A minibinder for an alphaproteobacterial translational machinery protein

The binder covers a largely aromatic surface on a translational machinery protein from Alphaproteobacteria, where a helix near the end of the target sequence meets loops from near its beginning. All structures and effects described here come from computation, not experiment.

Target: MSGHFHAVVWIDHHEARVFHFSASEADTIVVHPKDPVRHIHHKANSIGSGHASEDQEFLQNVTNALADAGAILVTGPANEKNVLVNHIAQHAPALKAKIQGVETLGHPTDGEVLALARKFFWEDHQEPPRVS

Starting binder: GLAESRRKHRKYRRWFRLSKAYMSPRDRRKVRRKLRKARRLLRLGDEKYADEIKKTLMQVMDILSPARFARRQDLAARGLPPNDQ

Folding the sequences together gives this model.
């Protein structure tokens, strides 16, 4: 257990970097799929049984790395962040309720991910934008 | 800027009043101390303190966030709105 209430993940097809953080500290967990190259050959739904369980295992390991957080920001460059959110909604609905945002972010350093996340929670993006 | 920090200071004082029942006595003392520090620096009105004020208020947010979450869950279980915006 990290002891930090806030977490952010940056996720793509090759890795997820999970940060449990406060204003001044952060702990990092990196999650990898076991065999990401095999997924290229099975884009169609017809051969999903074995490789689908490996994709689900990657997503579940990321879900487990987030499980202790009370507030979560999900980031990533492309669609994998949305796939993760759907996986969490389906398999860990209590954790889904803790996701407070989904942000597009490409090619970040760890420091850039942390800076975005700290800004996000400081700016209180838990509420819809105000309309005037 | 100092205007944003004044708004956050007022908000976090309200969050503390609403959520202190869900906090340990040690965490209550930490929040009171940090809110007092931020108020003192804000009263000086000098932008050179802006980063220290923001850092102090971010630490308050970190301490308050679990208590706010626990309070929101308790109220939701009772069908009550949080009223903590």
């Amino acid at each position: 257990m990290s002891g930090h209430f806030h977490a952010v993940v940056w996720i793509d097809h090759h890795e997820a970097r999970v940060f449990h953080f406060s204003a001044s500290e952060a702990d990092t967990i990196v999650v990898h799929p076991k065999d990401p190259v095999r997924h290229i050959h099975h884009k169609a739904n017809s051969i999903g049984s074995g490789h689908a369980s490996e994709d689900q295992e990657f997503l579940q390991n990321v879900t487990n790395a987030l499980a202790d957080a009370g507030a979560i920001l999900v980031t990533g460059p492309a669609n994998e962040k949305n796939v993760l959110v759907n996986h969490i909604a389906q398999h860990a609905p209590a954790l889904k309720a803790k996701i407070q945002g989904v942000e597009t972010l490409g090619h970040p350093t760890d420091g850039e991910v942390l800076a975005l996340a700290r800004k996000f929670f400081w700016e209180d993006h838990q509420e819809p934008p105000r309309v005037s | 800027g100092l205007a944003e920090s004044r708004r956050k200071h007022r908000k976090y004082r309200r969050w503390f009043r609403l959520s202190k029942a869900y906090m340990s006595p040690r965490d209550r003392r930490k929040v009171r101390r940090k809110l007092r520090k931020a108020r003192r620096l804000l009263r000086l009105g000098d932008e050179k303190y802006a980063d220290e004020i923001k850092k102090t208020l971010m630490q308050v947010m970190d301490i308050l966030s679990p208590a706010r979450f626990a309070r929101r869950q308790d109220l939701a279980a009772r069908g009550l709105p949080p009223n903590d915006q």

The target's W122 is surrounded by E4, K8, K54, L57 and M58, from binder helices 1 and 3. Further along helix 3, M61 meets target F121, D62 meets target S22 and A23, and S65, P66 and F69 lie against target F5. Each mutant is compared with the baseline, the best design so far, and its swaps are kept only if it becomes the new baseline.

(1) K11D/P66D makes predicted affinity fall sharply. Binder K11 forms a salt bridge with target D124, and P66 rests on target F5. The mutant has no reliable pose, perhaps because one aspartate would face a like charge and the other an aromatic ring.

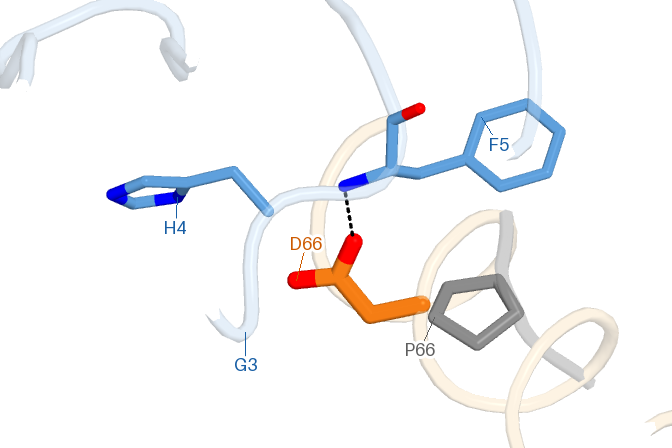
P66D near target G3, H4 and F5, with the old side chain gray, the new one orange and target residues blue. Throughout, dashed lines are the polar contacts of just the one model drawn; the text counts only contacts that most of the models share.

(2) D62Y/F69L scores below the baseline. The tyrosine spreads over target H6, F21, S22 and A23 but lacks the aspartate's hydrogen bond to the A23 backbone. The smaller leucine keeps target F5 and loses K98, while binder M58 leaves A23. The added packing apparently does not cover these losses.

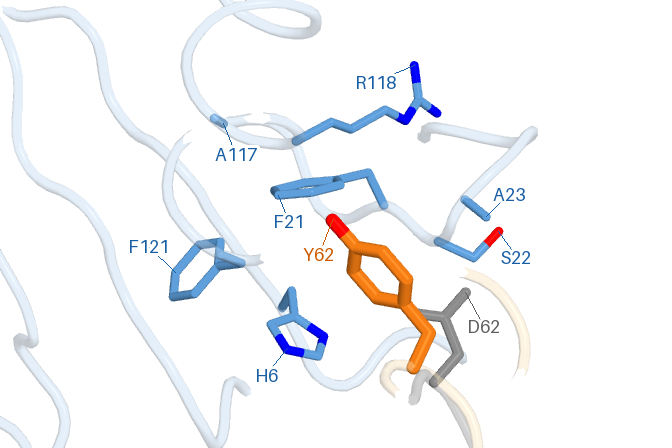
D62Y with target H6, F21, S22 and A23.

(3) K8L/Y12W/M61L/S65V is computed to be strongly unfavorable. No dependable pose emerges. Leucine cannot make binder K8's hydrogen bond to the target W122 backbone, but the swaps at M61 and S65 also alter packing on target F121 and F5, so the cause is unresolved.

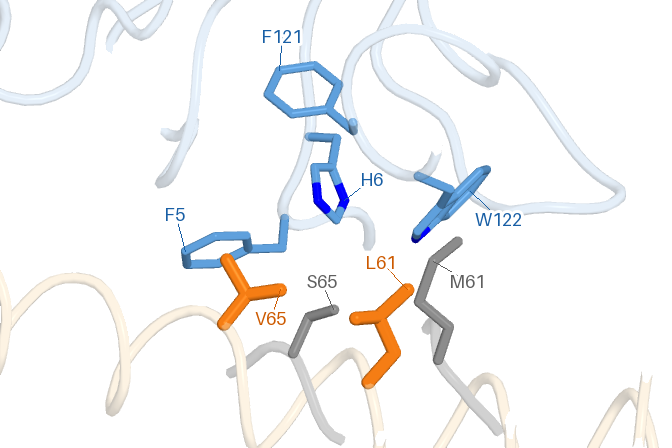
S65V and M61L with target F5, H6, F121 and W122.

(4) With K54R alone, predicted affinity decreases steeply. Arginine keeps the charge and still lies against target W122, but the binder shifts. The contacts do not explain the loss, though the broader guanidinium group may fit less well.

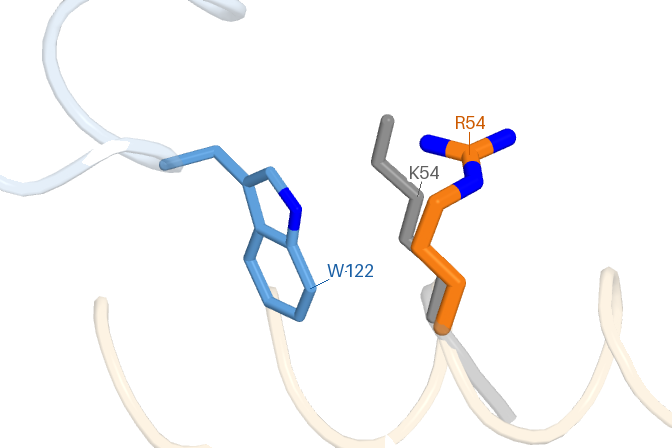
K54R beside target W122.

(5) S65H/P66K raises predicted affinity and becomes the baseline. Serine met only target F5, whereas histidine packs against F5, H6, F121 and Q126 and hydrogen bonds to H6, D124 and Q126. K66 stays on target F5. Binder K8 and W15 gain contacts with target D124, while D62 loses its hold on S22 and A23. A polar ring plausibly suits this mixed aromatic and polar site, although the two swaps are not tested separately.

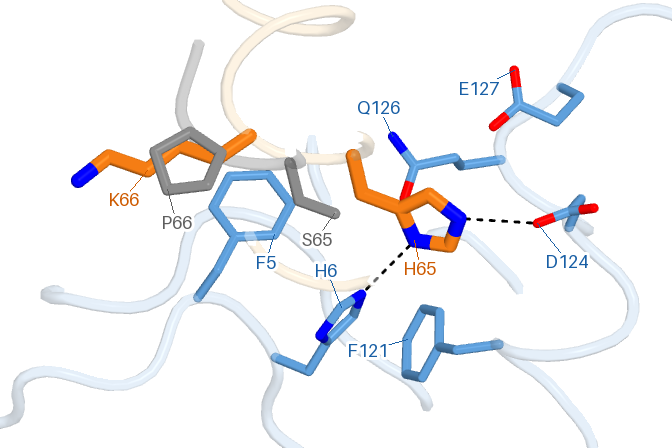
S65H and P66K with target F5, H6, F121, D124 and Q126.

(6) Y12W/M61N/K66L/Q85F scores far below the new baseline. Its placement is uncertain. Tryptophan lacks the hydroxyl available for binder Y12's hydrogen bond to target D124, and asparagine is a short, polar substitute for a methionine lying on target F121 and W122. Either could contribute.

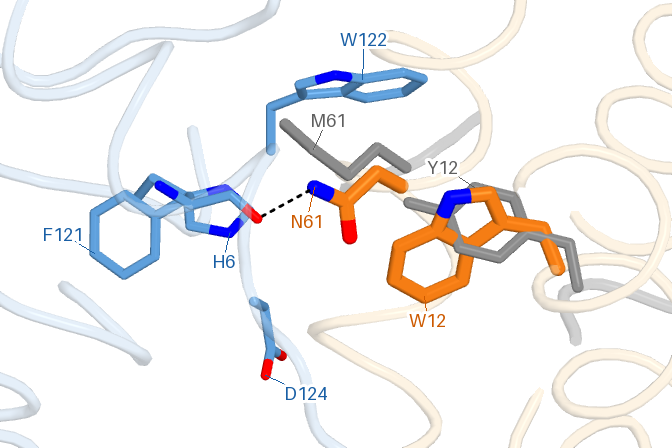
M61N and Y12W with target H6, F121, W122 and D124.

(7) Under K8R/M61I/F69H/D84E, predicted affinity falls a long way. The model finds no convincing pose. These swaps look mild, yet they reshape the binder's contacts with target W122 and D124 (K8), F121 and W122 (M61), and F5 and K98 (F69) all at once.

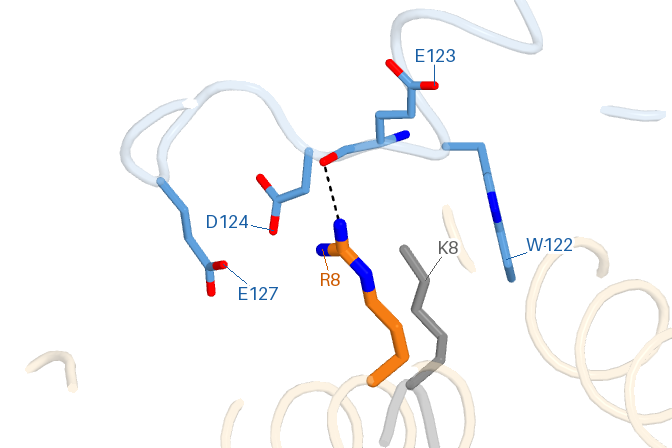
K8R with target W122, E123, D124 and E127.

(8) L57Y/K66E/R72A/D84E is computed to be highly unfavorable. The binding mode is unresolved. Tyrosine may crowd target W122 where leucine fitted, and glutamate reverses the charge beside target F5. Binder R72 only grazes the target in the baseline, and D84 has no lasting contact.

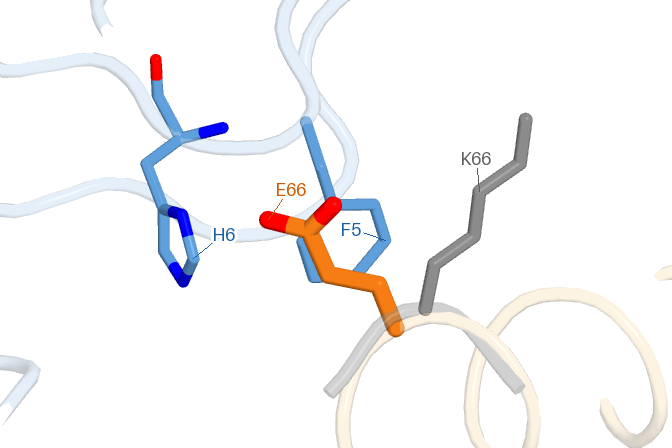
K66E near target F5 and H6, with the mutant laid onto the earlier design's pose.

(9) K54D/D62E/D84A/Q85R brings a large decrease in predicted affinity. No trustworthy pose results. Of these binder residues, only K54 is firmly engaged in the baseline, so a short aspartate replacing its long chain on target W122 is a reasonable suspect.

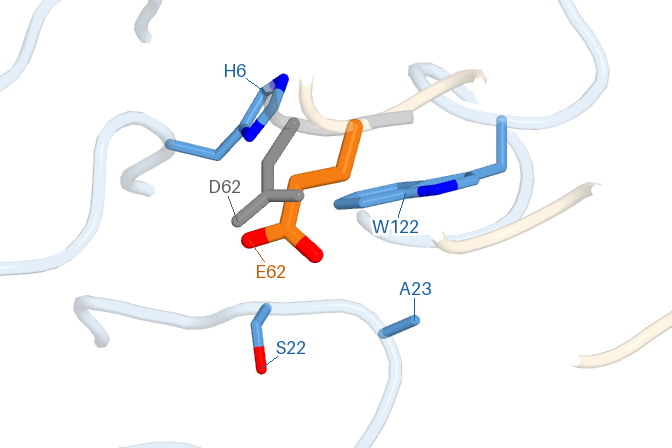
D62E with target H6, S22, A23 and W122.

(10) With S5F, predicted affinity increases, and this mutant takes over as the baseline. The serine had no stable contact, while the new phenylalanine on binder helix 1 packs against target W122, probably burying more of its ring. Binder D62 regains target S22 and the A23 backbone, and R68 hydrogen bonds to target Q126. As the only swap, S5F can take the credit.

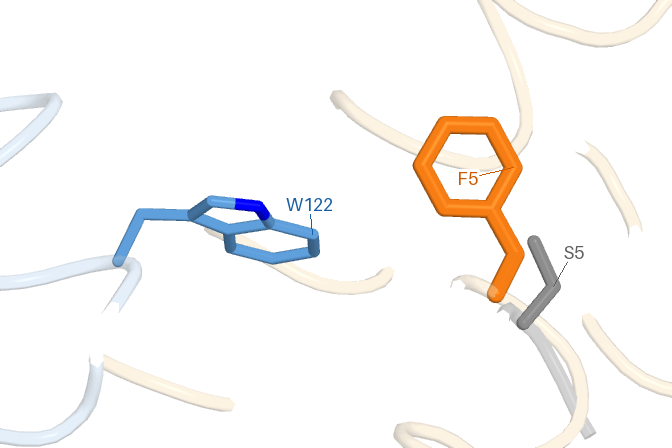
S5F beside target W122.

(11) D62S/H65F scores well below that baseline. The complex cannot be placed reliably. Phenylalanine keeps a ring but cannot make binder H65's side-chain hydrogen bonds to target H6 and D124. Serine may be too short to bridge target H6 and A23 as D62 does.

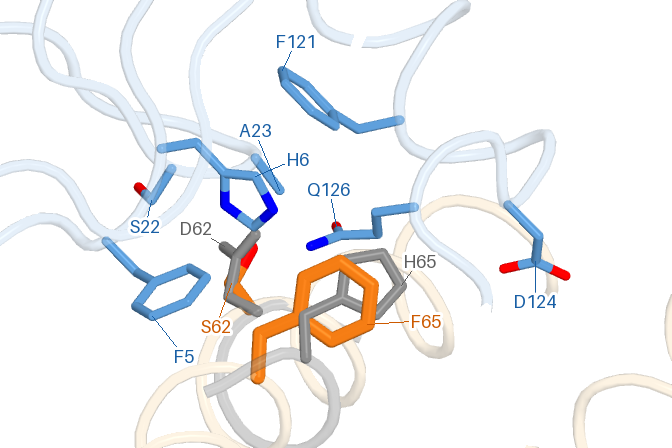
H65F and D62S with target F5, H6, S22, A23, F121, D124 and Q126.

(12) For H65I/K66E, predicted affinity falls heavily. The pose is again in doubt. Isoleucine offers neither the histidine's ring nor its polar atoms to target F5, H6 and F121, though the neighboring charge reversal may also matter.

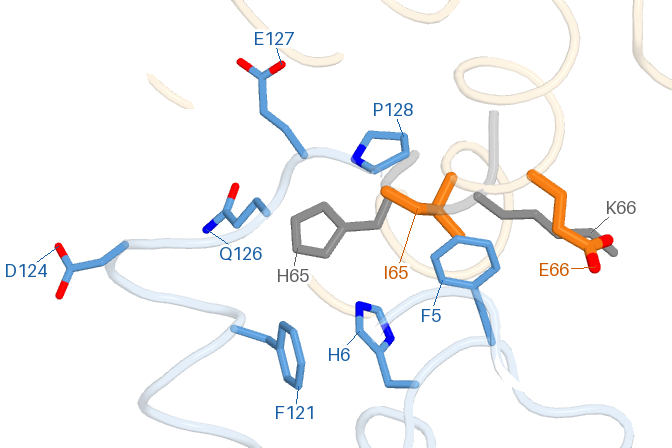
H65I and K66E with target F5, H6, F121, D124 and Q126.

(13) K8E/D62E is computed to be very unfavorable. No clear pose is found. Glutamate at binder position 8 would turn a salt bridge with target D124 into likely repulsion, and the longer acid at 62 may overshoot its partners, target H6 and A23.

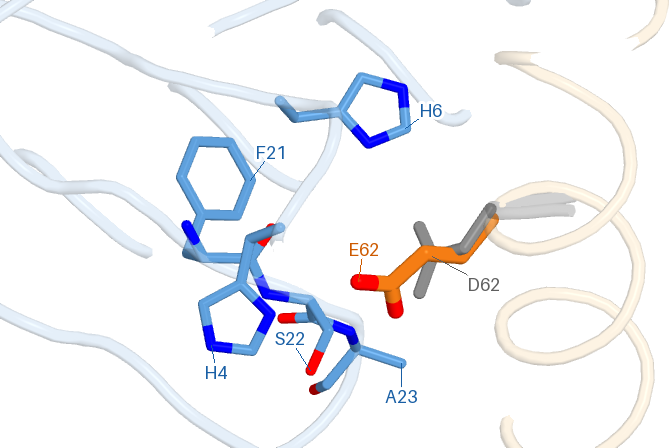
D62E near target H6, F21, S22 and A23, with the mutant laid onto the earlier design's pose.

(14) E4W/K54L decreases predicted affinity greatly. The model cannot settle on an arrangement. The swaps replace binder E4, which hydrogen bonds to target W122, and K54, which packs against it. Simply adding hydrophobic groups around this tryptophan does not seem to be enough.

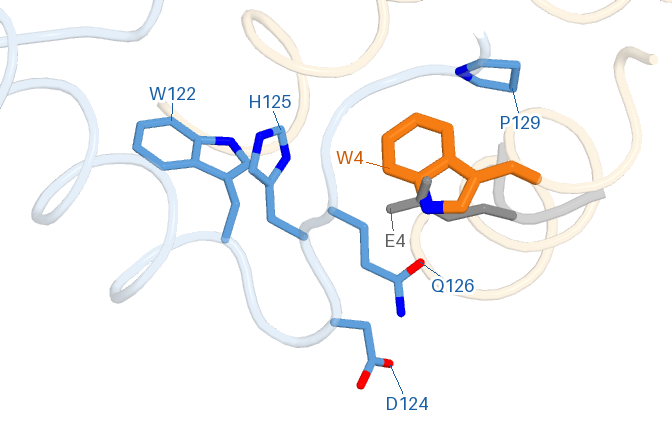
E4W with target W122, D124, H125 and Q126.

(15) K8M/K66S scores far below the baseline. It has no secure pose. Methionine has roughly lysine's reach, but lacks the amine that links binder K8 to target D124 and the W122 backbone. Serine also leaves less side chain to cover target F5.

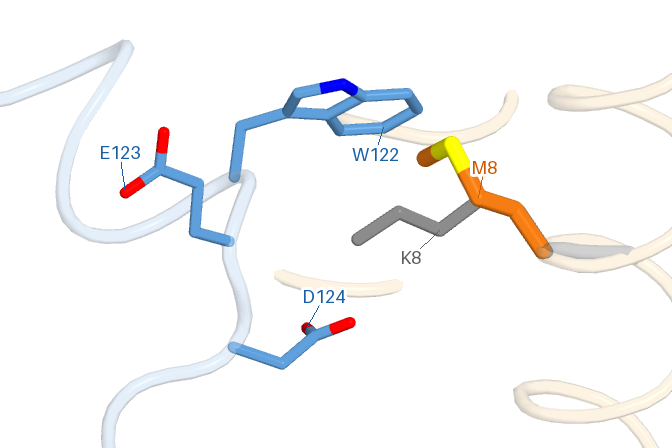
K8M near target W122, E123 and D124, with the mutant laid onto the earlier design's pose.

(16) With E4A/L57F/D62N/K66R, predicted affinity falls markedly. Binder F57 and R66 keep their predecessors' partners, target W122 and F5. However, A4 drops the hydrogen bond to W122, and N62 only brushes target F5 and H6, giving up the bonds to H6 and A23. These polar losses are a plausible cause.

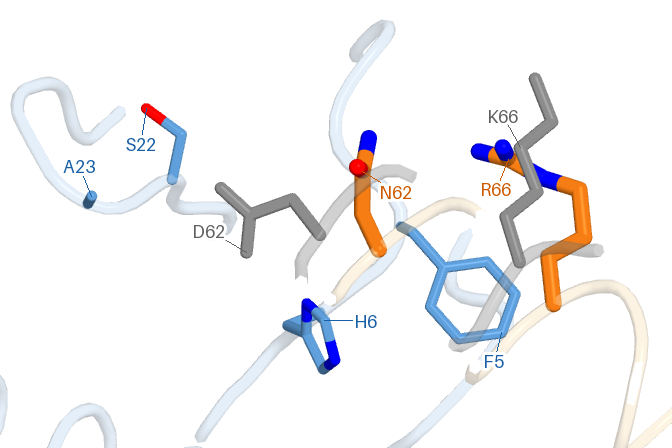
D62N and K66R with target F5, H6, S22 and A23.

(17) F5L/D62V is computed to be strongly unfavorable. Leucine at binder position 5 still touches target W122, though without an aromatic face. Valine packs on target H6 but loses S22 and both of the aspartate's hydrogen bonds. Either swap could be responsible.

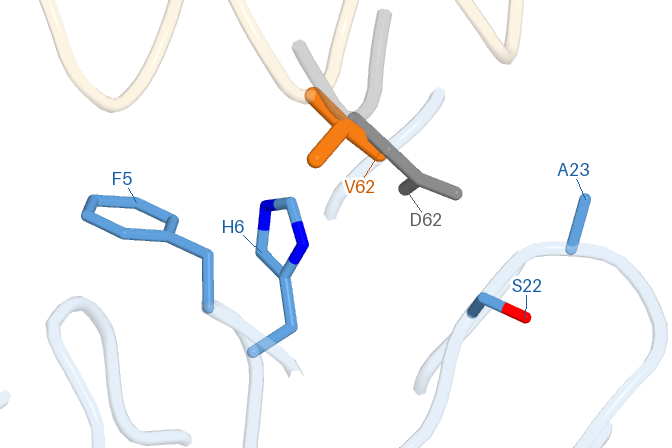
D62V with target F5, H6, S22 and A23.

(18) M58A/H65F causes a steep decrease in predicted affinity. No credible pose remains. Alanine is probably too small to span target A23, R118 and W122 as binder M58 does, and phenylalanine again removes the hydrogen-bonding ring at 65.

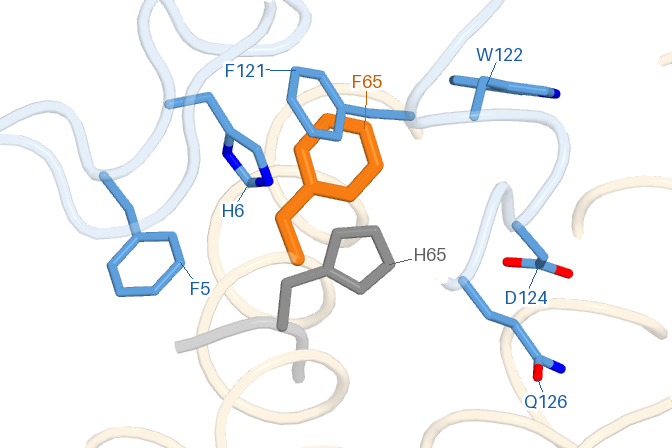
H65F with target F5, H6, F121, W122, D124 and Q126.

(19) S19F/P25R/K55L/A70I scores above the baseline and replaces it. Only L55 gains a steady contact, on target A23, whose methyl group suits a nonpolar neighbor. Binder R68 gains a salt bridge to target D124 as K8, K11 and Y12 lose their bonds to it. K55L is the visible candidate, but the other three swaps could act through the binder's fold.

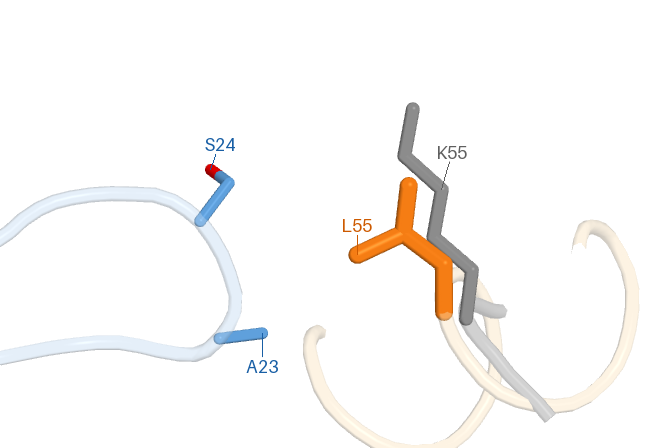
K55L with target A23 and S24.

The best design is mutant 19, carrying S5F/S19F/P25R/K55L/S65H/K66 in place of P66/A70I. Its interface is modelled with confidence, and its predicted affinity is far above that of the start.

Final binder: GLAEFRRKHRKYRRWFRLFKAYMSRRDRRKVRRKLRKARRLLRLGDEKYADEIKLTLMQVMDILHKARFIRRQDLAARGLPPNDQ

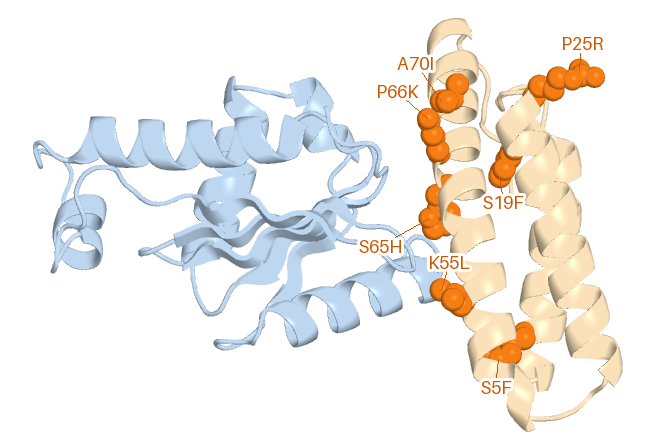
The final complex, with the target pale blue, the binder pale orange and side chains that differ from the start as orange spheres.

The predictions favor a binder that surrounds target W122 with an aromatic ring at binder position 5, flexible nonpolar chains at 57, 58 and 61, lysines at 8 and 54, and a hydrogen-bonding glutamate at 4. At target F5, H6 and F121, they favor histidine at 65, supported by K66 and F69 on F5. Near target S22 and A23, they favor aspartate at 62 and leucine at 55. Target D124 pairs with a positive side chain, though which one can vary.

The predictions disfavor arginine at binder position 54, purely nonpolar replacements for H65, acids at 66 or facing target D124, and replacing K8 or D62. Only S5F and K54R are tested alone, so the other preferences remain inferences from combined swaps.